# A helical minibinder against a Pseudonocardia polyketide cyclase

The binder covered a largely hydrophobic surface of this Pseudonocardia polyketide cyclase, formed by a short helical stretch, neighboring loops and a few strand residues, with charged side chains along its edges.

Target sequence: MPSSYRVHRVVDADPQTVWDLLTDAPAYPSWNPAVVSLGGRIAVGEKLAMVSVVAPDRTFTLTVDRLDAPRTMVWSGGLPLGLYRGVRTFTLAPLDGGRTDFTMAEVFGGPLAPLVGRFVPDMTDSFEQFGDAVAAAAVRG

Starting binder, 78 residues in three helices: ESEAEIATETLIALSKLYVKLEKLAAHTNDPRTLARLEEMQDIILDYIEEILEYLDDGGGGGTDVDFFRALRRRRRRQ

This is the structural model for those sequences.
């Protein structure tokens, strides 16, 4: 299992438009085929309940660590006491012509990462799907 | 030494043992030996889950145990 993943897209919408899409948790299934459902409210310290297409019979609880609208959002999940932690960072940078440089990255770490990595699926395709979905949905507008 | 520190060290030791058993399994093609090594690994995962549940009872919330249980279900489907 890779220790990190990254997807990068130029999106034909401004950062606020992309931000509004990314922060509407209940709407995720309507536009993002990588996400079966996303429950909860995207606010710092709140928990999200995510069901991914790669593991549709499981719910993963995530915490919203940071919201610096409309530029940066951070989610995290894992085991307690720093034993394993996945940190997902969304970054939106403005580009000329009212566009956005969208990046979503996730880094995994912790002393139990060798164990946990045996169970975590390769998310390369899922990340590409996520990026494509953002680029498509943000312009539908 | 705090309860959290003891639990952390125990979980790390169990995790290392799990990985060592997996490496040992890679050195044999004997189905009987492989089955026993997998059984030992399953017992280790049971202990890890029990310790995580113990920590949850002390701190409230079941989030971390639910994360680990979701991970274990993927393994059993292999």
């Amino acid at each position: 299992m890779p220790s990190s993943y990254r997807v990068h897209r130029v999106v034909d919408a401004d950062p606020q438009t992309v931000w509004d899409l990314l922060t509407d948790a209940p709407a995720y299934p309507s536009w993002n085929p990588a996400v079966v459902s996303l429950g909860g409210r995207i606010a710092v310290g709140e928990k999200l309940a995510m069901v991914s297409v790669v593991a549709p019979d499981r719910t993963f609880t995530l915490t919203v660590d940071r919201l610096d609208a409309p530029r940066t959002m951070v989610w995290s999940g894992g085991l307690p006491l720093g034993l394993y932690r996945g940190v997902r960072t969304f970054t939106l940078a403005p580009l000329d012509g009212g566009r956005t440089d969208f990046t979503m990255a996730e880094v995994f770490g912790g002393p139990l990462a060798p164990l946990v990595g045996r169970f975590v699926p390769d998310m390369t395709d899922s990340f590409e799907q996520f990026g494509d979905a953002v680029a498509a949905a943000a312009v539908r507008g | 030494e705090s309860e959290a520190e003891i639990a952390t060290e125990t979980l790390i030791a169990l995790s290392k043992l799990y990985v060592k058993l997996e490496k040992l399994a890679a050195h044999t093609n004997d189905p009987r030996t492989l089955a026993r090594l997998e059984e030992m690994q399953d017992i280790i995962l049971d202990y890890i889950e029990e310790i995580l549940e113990y920590l949850d009872d002390g701190g409230g919330g079941g989030t971390d145990v639910d994360f680990f249980r979701a991970l274990r279900r993927r393994r059993r489907r292999q």

Every structure and outcome here came from prediction, and no binding was measured. Each variant was built on and compared with the working design, the best so far, which changed only where noted. All edited residues belonged to the binder, and their contact partners to the target.

## The leucine patch and the flanking arginines

The first variant changed isoleucine 12 to valine and leucine 45 to alanine. Ile12 had packed against target Leu83, Pro111 and Leu112, and Leu45 against Phe119. Predicted affinity fell, and no reliable pose emerged. Both edits removed carbon from hydrophobic contacts, which may have loosened the fit.

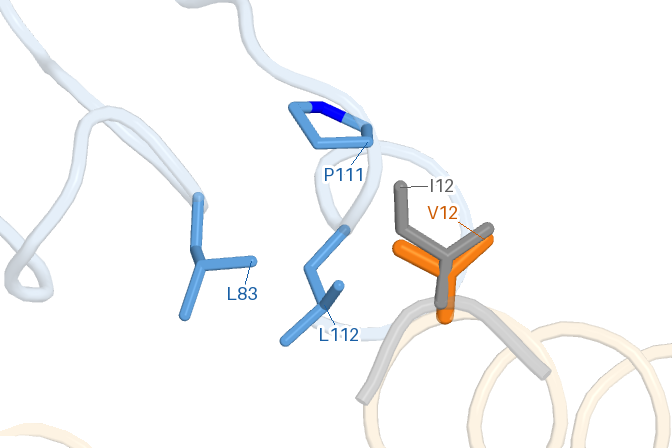
Isoleucine 12 to valine near target Leu83, Pro111 and Leu112, with the old side chain gray, the new orange and the target blue. Each close-up shows one of several predicted models, with close polar atoms joined by dashes; the text follows the consensus of the predictions, so the two can differ.

Next came serine 15 to phenylalanine, aspartate 64 to isoleucine and arginine 74 to isoleucine. The original residues had touched target Leu112 and Leu115, Leu79 and Pro80, and Arg58 and Pro121, respectively. Predicted binding was weaker and the pose uncertain. A ring may not have fitted where the small serine sat.

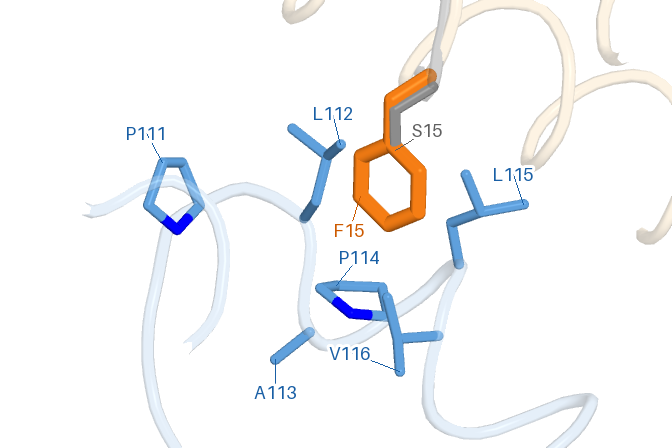
Serine 15 to phenylalanine, overlaid on the earlier pose, near target Leu112 and Leu115.

Glutamate 22 to tryptophan was paired with arginine 73 to tryptophan. Glu22 had formed a salt bridge with target Arg118, while Arg73 lay near the like-charged Arg58. The pair was expected to hurt, and the binder could not be placed confidently. Losing the bridge perhaps outweighed any relief from repulsion.

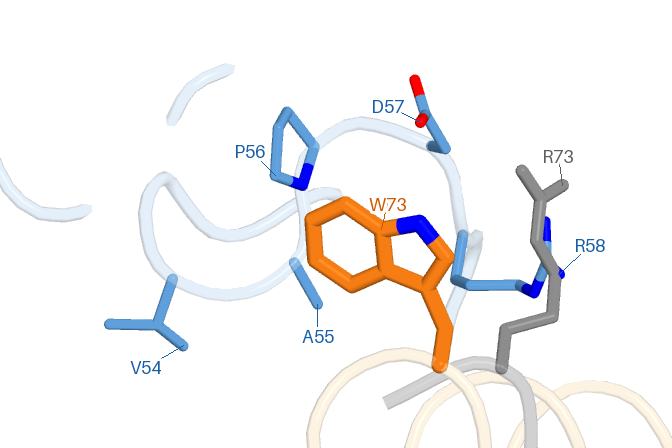
Arginine 73 to tryptophan beside target Asp57 and Arg58.

Threonine 8 to glutamate, glutamate 22 to leucine and arginine 74 to leucine followed. Thr8 had only grazed target Leu81 and Leu83, Glu22 had paired with Arg118, and Arg74 had met Arg58 and Pro121. Predicted affinity decreased, without a dependable pose. The lost salt bridge was again one suspect among several.

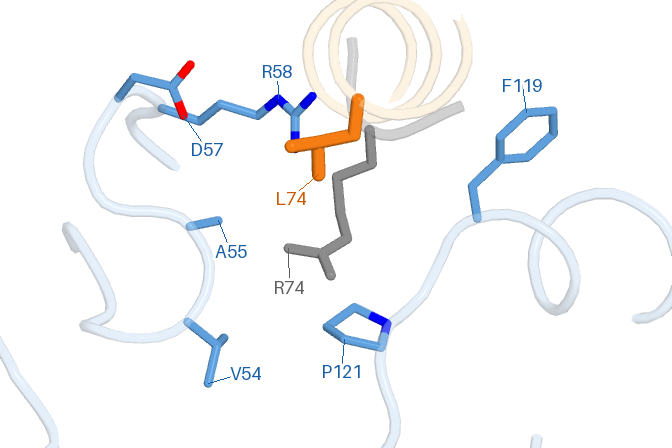
Arginine 74 to leucine, overlaid on the earlier pose, near target Arg58 and Pro121.

## Around the target's Phe119

Another variant took tyrosine 18 to leucine and leucine 71 to tryptophan. Both originals had rested on target Phe119, with Tyr18 also reaching Leu115 and Leu71 reaching Val116. It came out behind in the prediction, its placement unresolved. Lost aromatic packing or crowding by tryptophan could have been responsible.

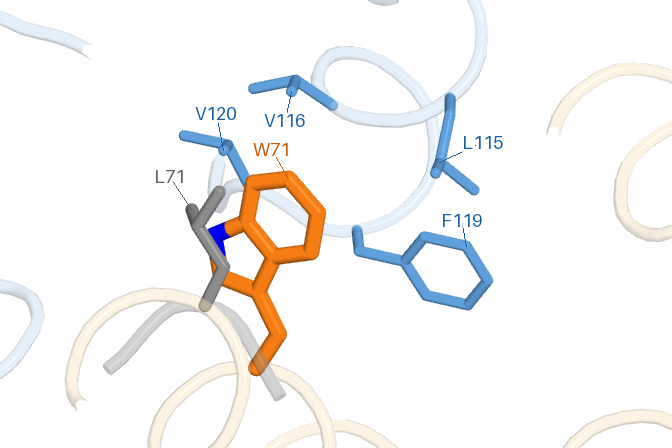
Leucine 71 to tryptophan near target Val116 and Phe119.

Leucine 52 to alanine and leucine 71 to alanine altered the residues covering target Pro80 and the Val116–Phe119 pair, respectively. Predicted affinity fell, with no trustworthy pose. Methyl groups were probably too short to fill the space the leucines had occupied.

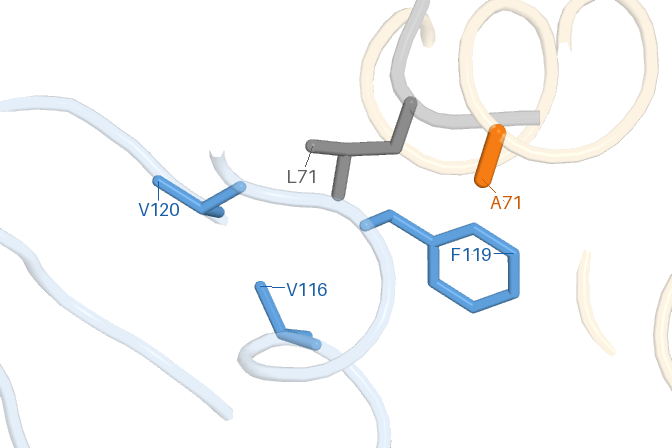
Leucine 71 to alanine, overlaid on the earlier pose, near target Val116, Phe119 and Val120.

Serine 15 to phenylalanine returned, with aspartate 64 to glutamate and arginine 75 to isoleucine. Ser15 had faced target Leu112 and Leu115, Asp64 had touched Leu79 and Pro80, and Arg75 had lain on Phe119. Predicted binding was weaker, and the pose was doubtful. The recurrence pointed toward crowding at position 15, without isolating it.

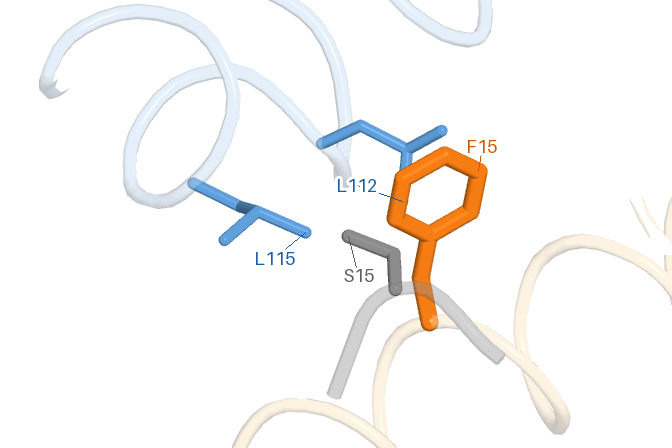
Serine 15 to phenylalanine beside target Leu112 and Leu115.

Phenylalanine 67 to methionine accompanied leucine 71 to methionine. Phe67 had nestled among target Phe60, Gly78, Leu79 and Tyr84, and Leu71 against Val116 and Phe119. Predicted affinity decreased, and no convincing complex formed. Flexible methionine may have been a poor substitute for a flat ring among aromatic neighbors.

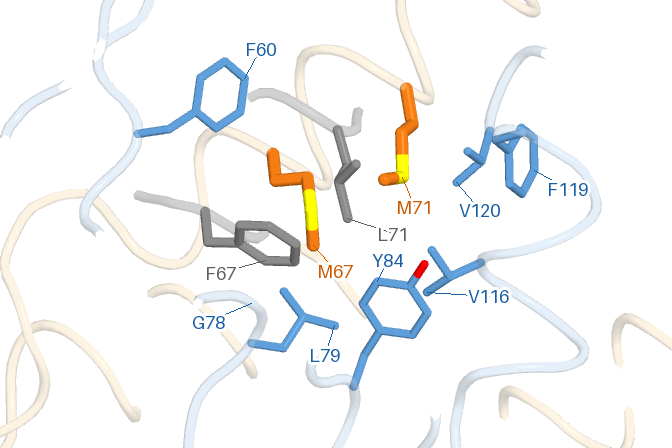
Phenylalanine 67 and leucine 71, each to methionine, near target Phe60, Tyr84, Val116 and Phe119.

## The rim of the interface

Valine 19 to leucine came with arginine 74 to lysine. Val19 had touched target Pro114, and Arg74 had packed on Pro121 and the like-charged Arg58. Predicted affinity rose, and this became the working design. Leu19 now reached Arg118 as well as Pro114, while Lys74 kept Pro121 and no longer pressed against Arg58. Extra packing, eased repulsion or both may have contributed.

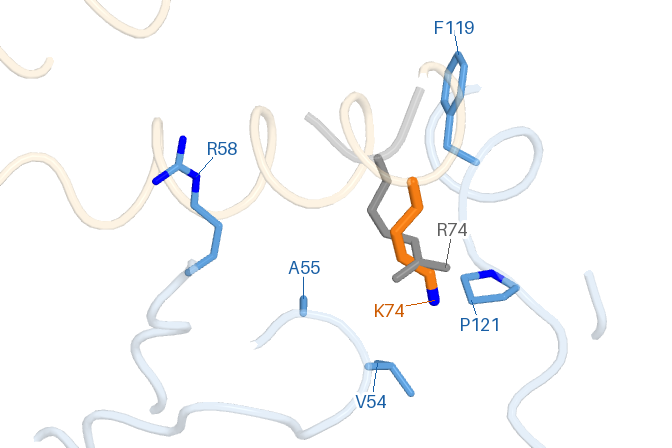
Arginine 74 to lysine near target Arg58 and Pro121.

Leucine 71 to methionine was then combined with arginine 75 to asparagine. Leu71 had contacted target Val116, Phe119 and Val120, and Arg75 just Phe119. Predicted affinity was essentially unchanged. Met71 lost only Val120, and Asn75 still touched Phe119. This tolerance suggested that replacing Phe67 had been the costlier of the earlier methionine edits.

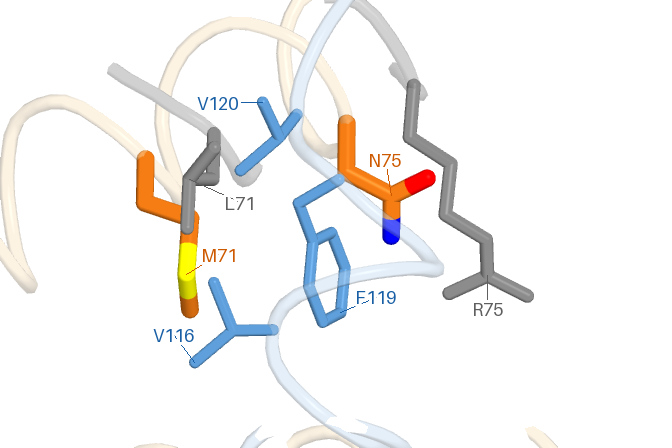
Leucine 71 to methionine and arginine 75 to asparagine near target Val116, Phe119 and Val120.

The next edits were threonine 8 to arginine, lysine 23 to arginine and threonine 63 to glutamate. Thr8 had brushed target Leu81 and Leu83, Lys23 had no stable partner, and Thr63 had touched Thr61. Predicted binding was stronger, and all three were carried forward. Arg8 packed on both leucines and hydrogen-bonded to the Leu81 backbone, while Arg23 and Glu63 made no lasting contact. Arginine's long stem and donor tip offered the likeliest explanation, although binder Leu71 also gained target Phe60.

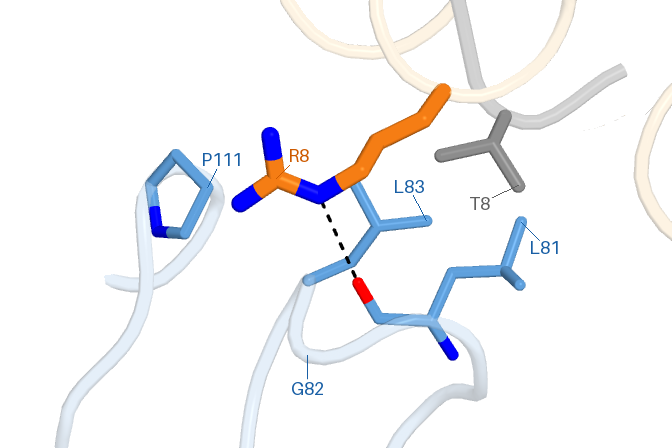
Threonine 8 to arginine near target Leu81, Gly82 and Leu83.

Leucine 19 to isoleucine, leucine 71 to phenylalanine and arginine 77 to lysine came together. Leu19 had touched target Pro114 and Arg118, and Arg77 had formed a salt bridge with Asp57. Leu71 had packed on Phe60, Val116 and Phe119, with a backbone hydrogen bond to Arg58. The prediction left this variant about level. Ile19 lost Arg118 and Lys77 lost the bridge, while Phe71 kept Phe119 and shifted toward Ala55, Val120 and Pro121. Binder Asp64 gained a salt bridge with target Arg58, so gains and losses may have cancelled.

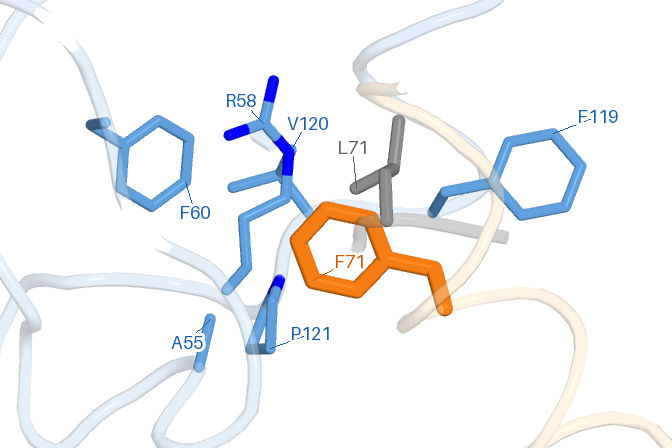
Leucine 71 to phenylalanine, with the old binder overlaid on the new pose, near target Ala55, Phe119 and Pro121.

## From the leucine patch to the Arg58 loop

One variant combined isoleucine 12 to leucine, serine 15 to tryptophan and leucine 71 to tryptophan. Ile12 had met target Leu83 and Pro111, Ser15 had faced Leu112 and Leu115, and Leu71 had touched Arg58, Phe60, Val116 and Phe119. Predicted affinity fell sharply, leaving no credible pose. Either tryptophan could have held the surfaces apart, consistent with the earlier large rings at 15 and tryptophan at 71.

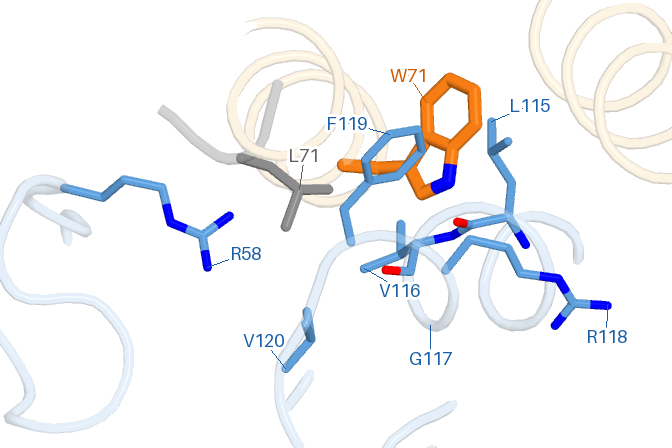
Leucine 71 to tryptophan, overlaid on the earlier pose, near target Arg58, Val116 and Phe119.

Arginine 8 to glutamate was tried with alanine 70 to serine and arginine 77 to lysine. Arg8 had bonded to the target's Leu81 backbone, Ala70 had touched Phe60, and Arg77 had paired with Asp57. These edits were expected to hurt. Glu8 still packed on Leu81 and Leu83 but lost the hydrogen bond, plausibly because a carboxylate cannot donate one. Ser70 traded Phe60 for Arg58 and Lys77 lost its bridge, so the cost may have been shared.

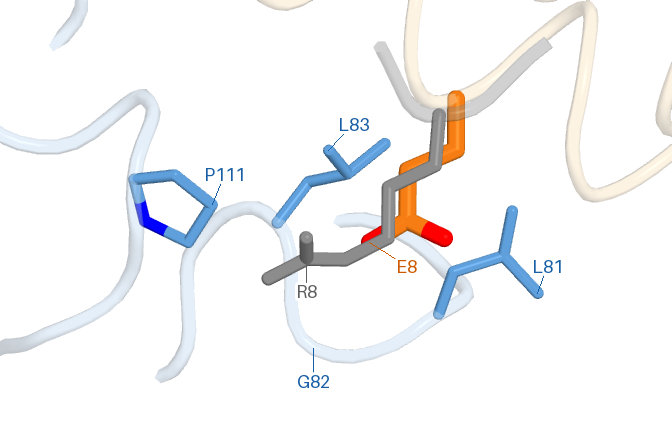
Arginine 8 to glutamate near target Leu81 and Leu83.

Alanine 4 to lysine and lysine 74 to serine changed residues then touching target Leu81 and Arg58, respectively. Predicted affinity held about steady. Both contacts survived, and Ser74 added a hydrogen bond to Arg58. Position 74 apparently did not require a positive charge.

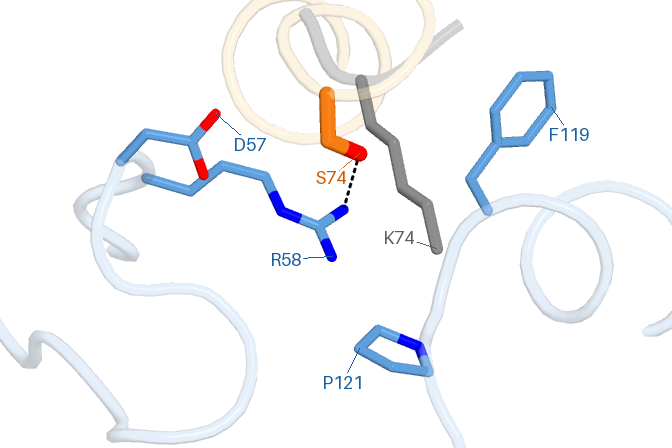
Lysine 74 to serine near target Asp57 and Arg58.

## The Phe60 and Leu79 surface

Leucine 52 to phenylalanine was paired with alanine 70 to tryptophan. Leu52 had touched only target Pro80, and Ala70 only Phe60. Predicted affinity increased, making this the working design. Phe52 left Pro80 for Leu79, Leu83 and Leu112, while Trp70 spread over Ala55, Arg58, Phe60 and Pro121 and hydrogen-bonded to Asp57. Binder Lys74 also gained a salt bridge with Asp57. Both rings seemed to fill available space, though their contributions could not be separated.

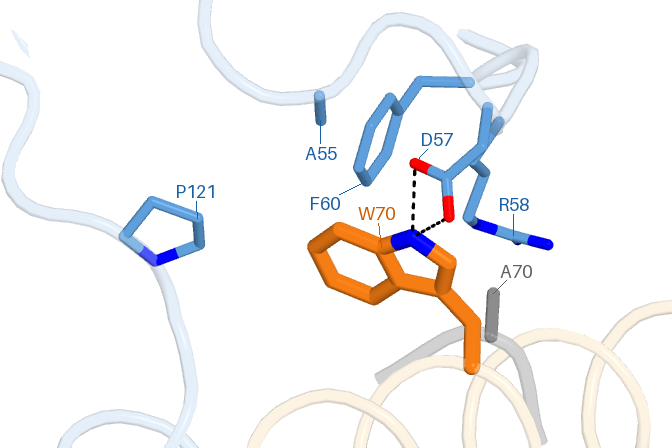
Alanine 70 to tryptophan, with the old binder overlaid on the new pose, near target Asp57, Arg58 and Phe60.

Aspartate 64 to alanine came with arginine 75 to asparagine. Asp64 had lain against target Leu79 and Pro80, and Arg75 against Phe119. Predicted binding stayed much the same. Ala64 kept Pro80 and Asn75 kept Phe119, suggesting that neither original charge mattered much.

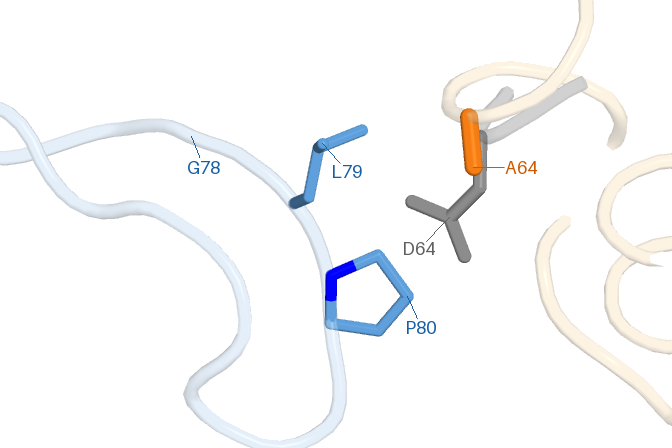
Aspartate 64 to alanine near target Leu79 and Pro80.

Tyrosine 18 to valine was joined by phenylalanine 67 to glutamate. Tyr18 had covered target Leu115 and Phe119, and Phe67 had packed on Arg58, Phe60, Leu79 and Tyr84. The variant came out far behind in the prediction. Val18 lost Phe119, and Glu67 touched only Gly78 and Arg58, forming a salt bridge with the latter. That bridge presumably could not repay the packing of two rings.

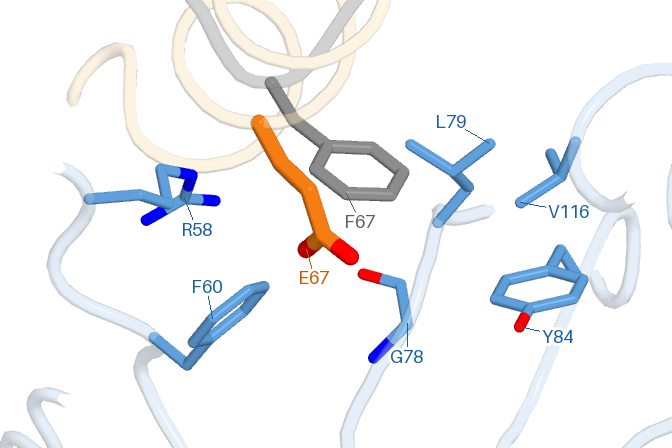
Phenylalanine 67 to glutamate near target Arg58, Phe60, Leu79 and Tyr84.

Leucine 11 to glutamine was combined with phenylalanine 67 to leucine. Leu11 had rested on target Leu83, and Phe67 on Arg58, Phe60, Leu79 and Tyr84. Predicted binding was much weaker. Gln11 still touched Leu83, while Leu67 gained Gly78 but lost Tyr84, and binder Phe52 lost target Leu112. Hydrophobicity alone seemed insufficient at 67, although placing polar glutamine against a leucine may also have hurt.

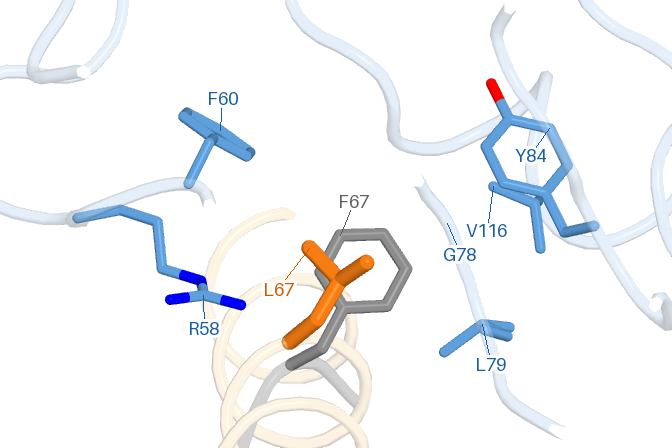
Phenylalanine 67 to leucine near target Phe60, Gly78 and Tyr84.

## What the target wants

The best design overall came from the variant that introduced Phe52 and Trp70, and it also carried Arg8, Leu19, Arg23, Glu63 and Lys74. Its modelled interface was confident, and its predicted binding was far stronger than the starting binder's.

Final sequence: ESEAEIARETLIALSKLYLKLERLAAHTNDPRTLARLEEMQDIILDYIEEIFEYLDDGGGGGEDVDFFRWLRRKRRRQ

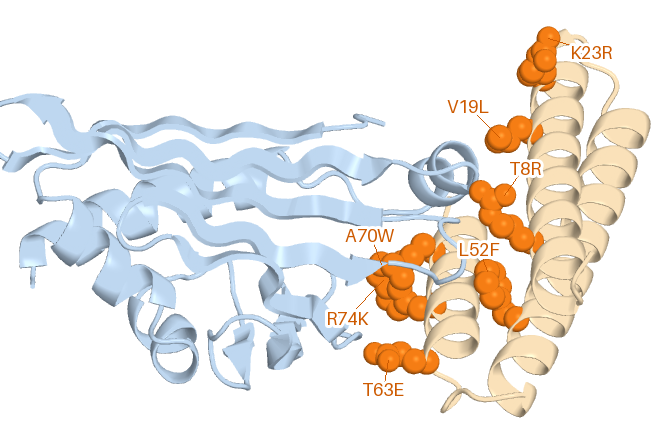
The final complex, with the target pale blue, the binder pale orange and side chains that differ from the start as orange spheres.

Although edits were always made in groups, the predictions favored a consistent chemistry. Aromatic binder residues carried much of the interface: Phe67 against target Phe60 and Tyr84, Trp70 across the Arg58 loop, Phe52 on the leucine patch, and Tyr18 over Leu115 and Phe119. Around them, the models favored aliphatic side chains at binder positions 11, 12, 19 and 45, a small one at 15, and a medium-sized hydrophobic one at 71.

At the edges, they favored binder Arg8 donating to the target's Leu81 backbone and Glu22 pairing with target Arg118, while positions 4, 64, 74 and 75 tolerated some substitution. They argued against large rings at 15, tryptophan at 71, trimming hydrophobic contacts to alanine, and giving up the ring at 67 or the salt bridge at 22.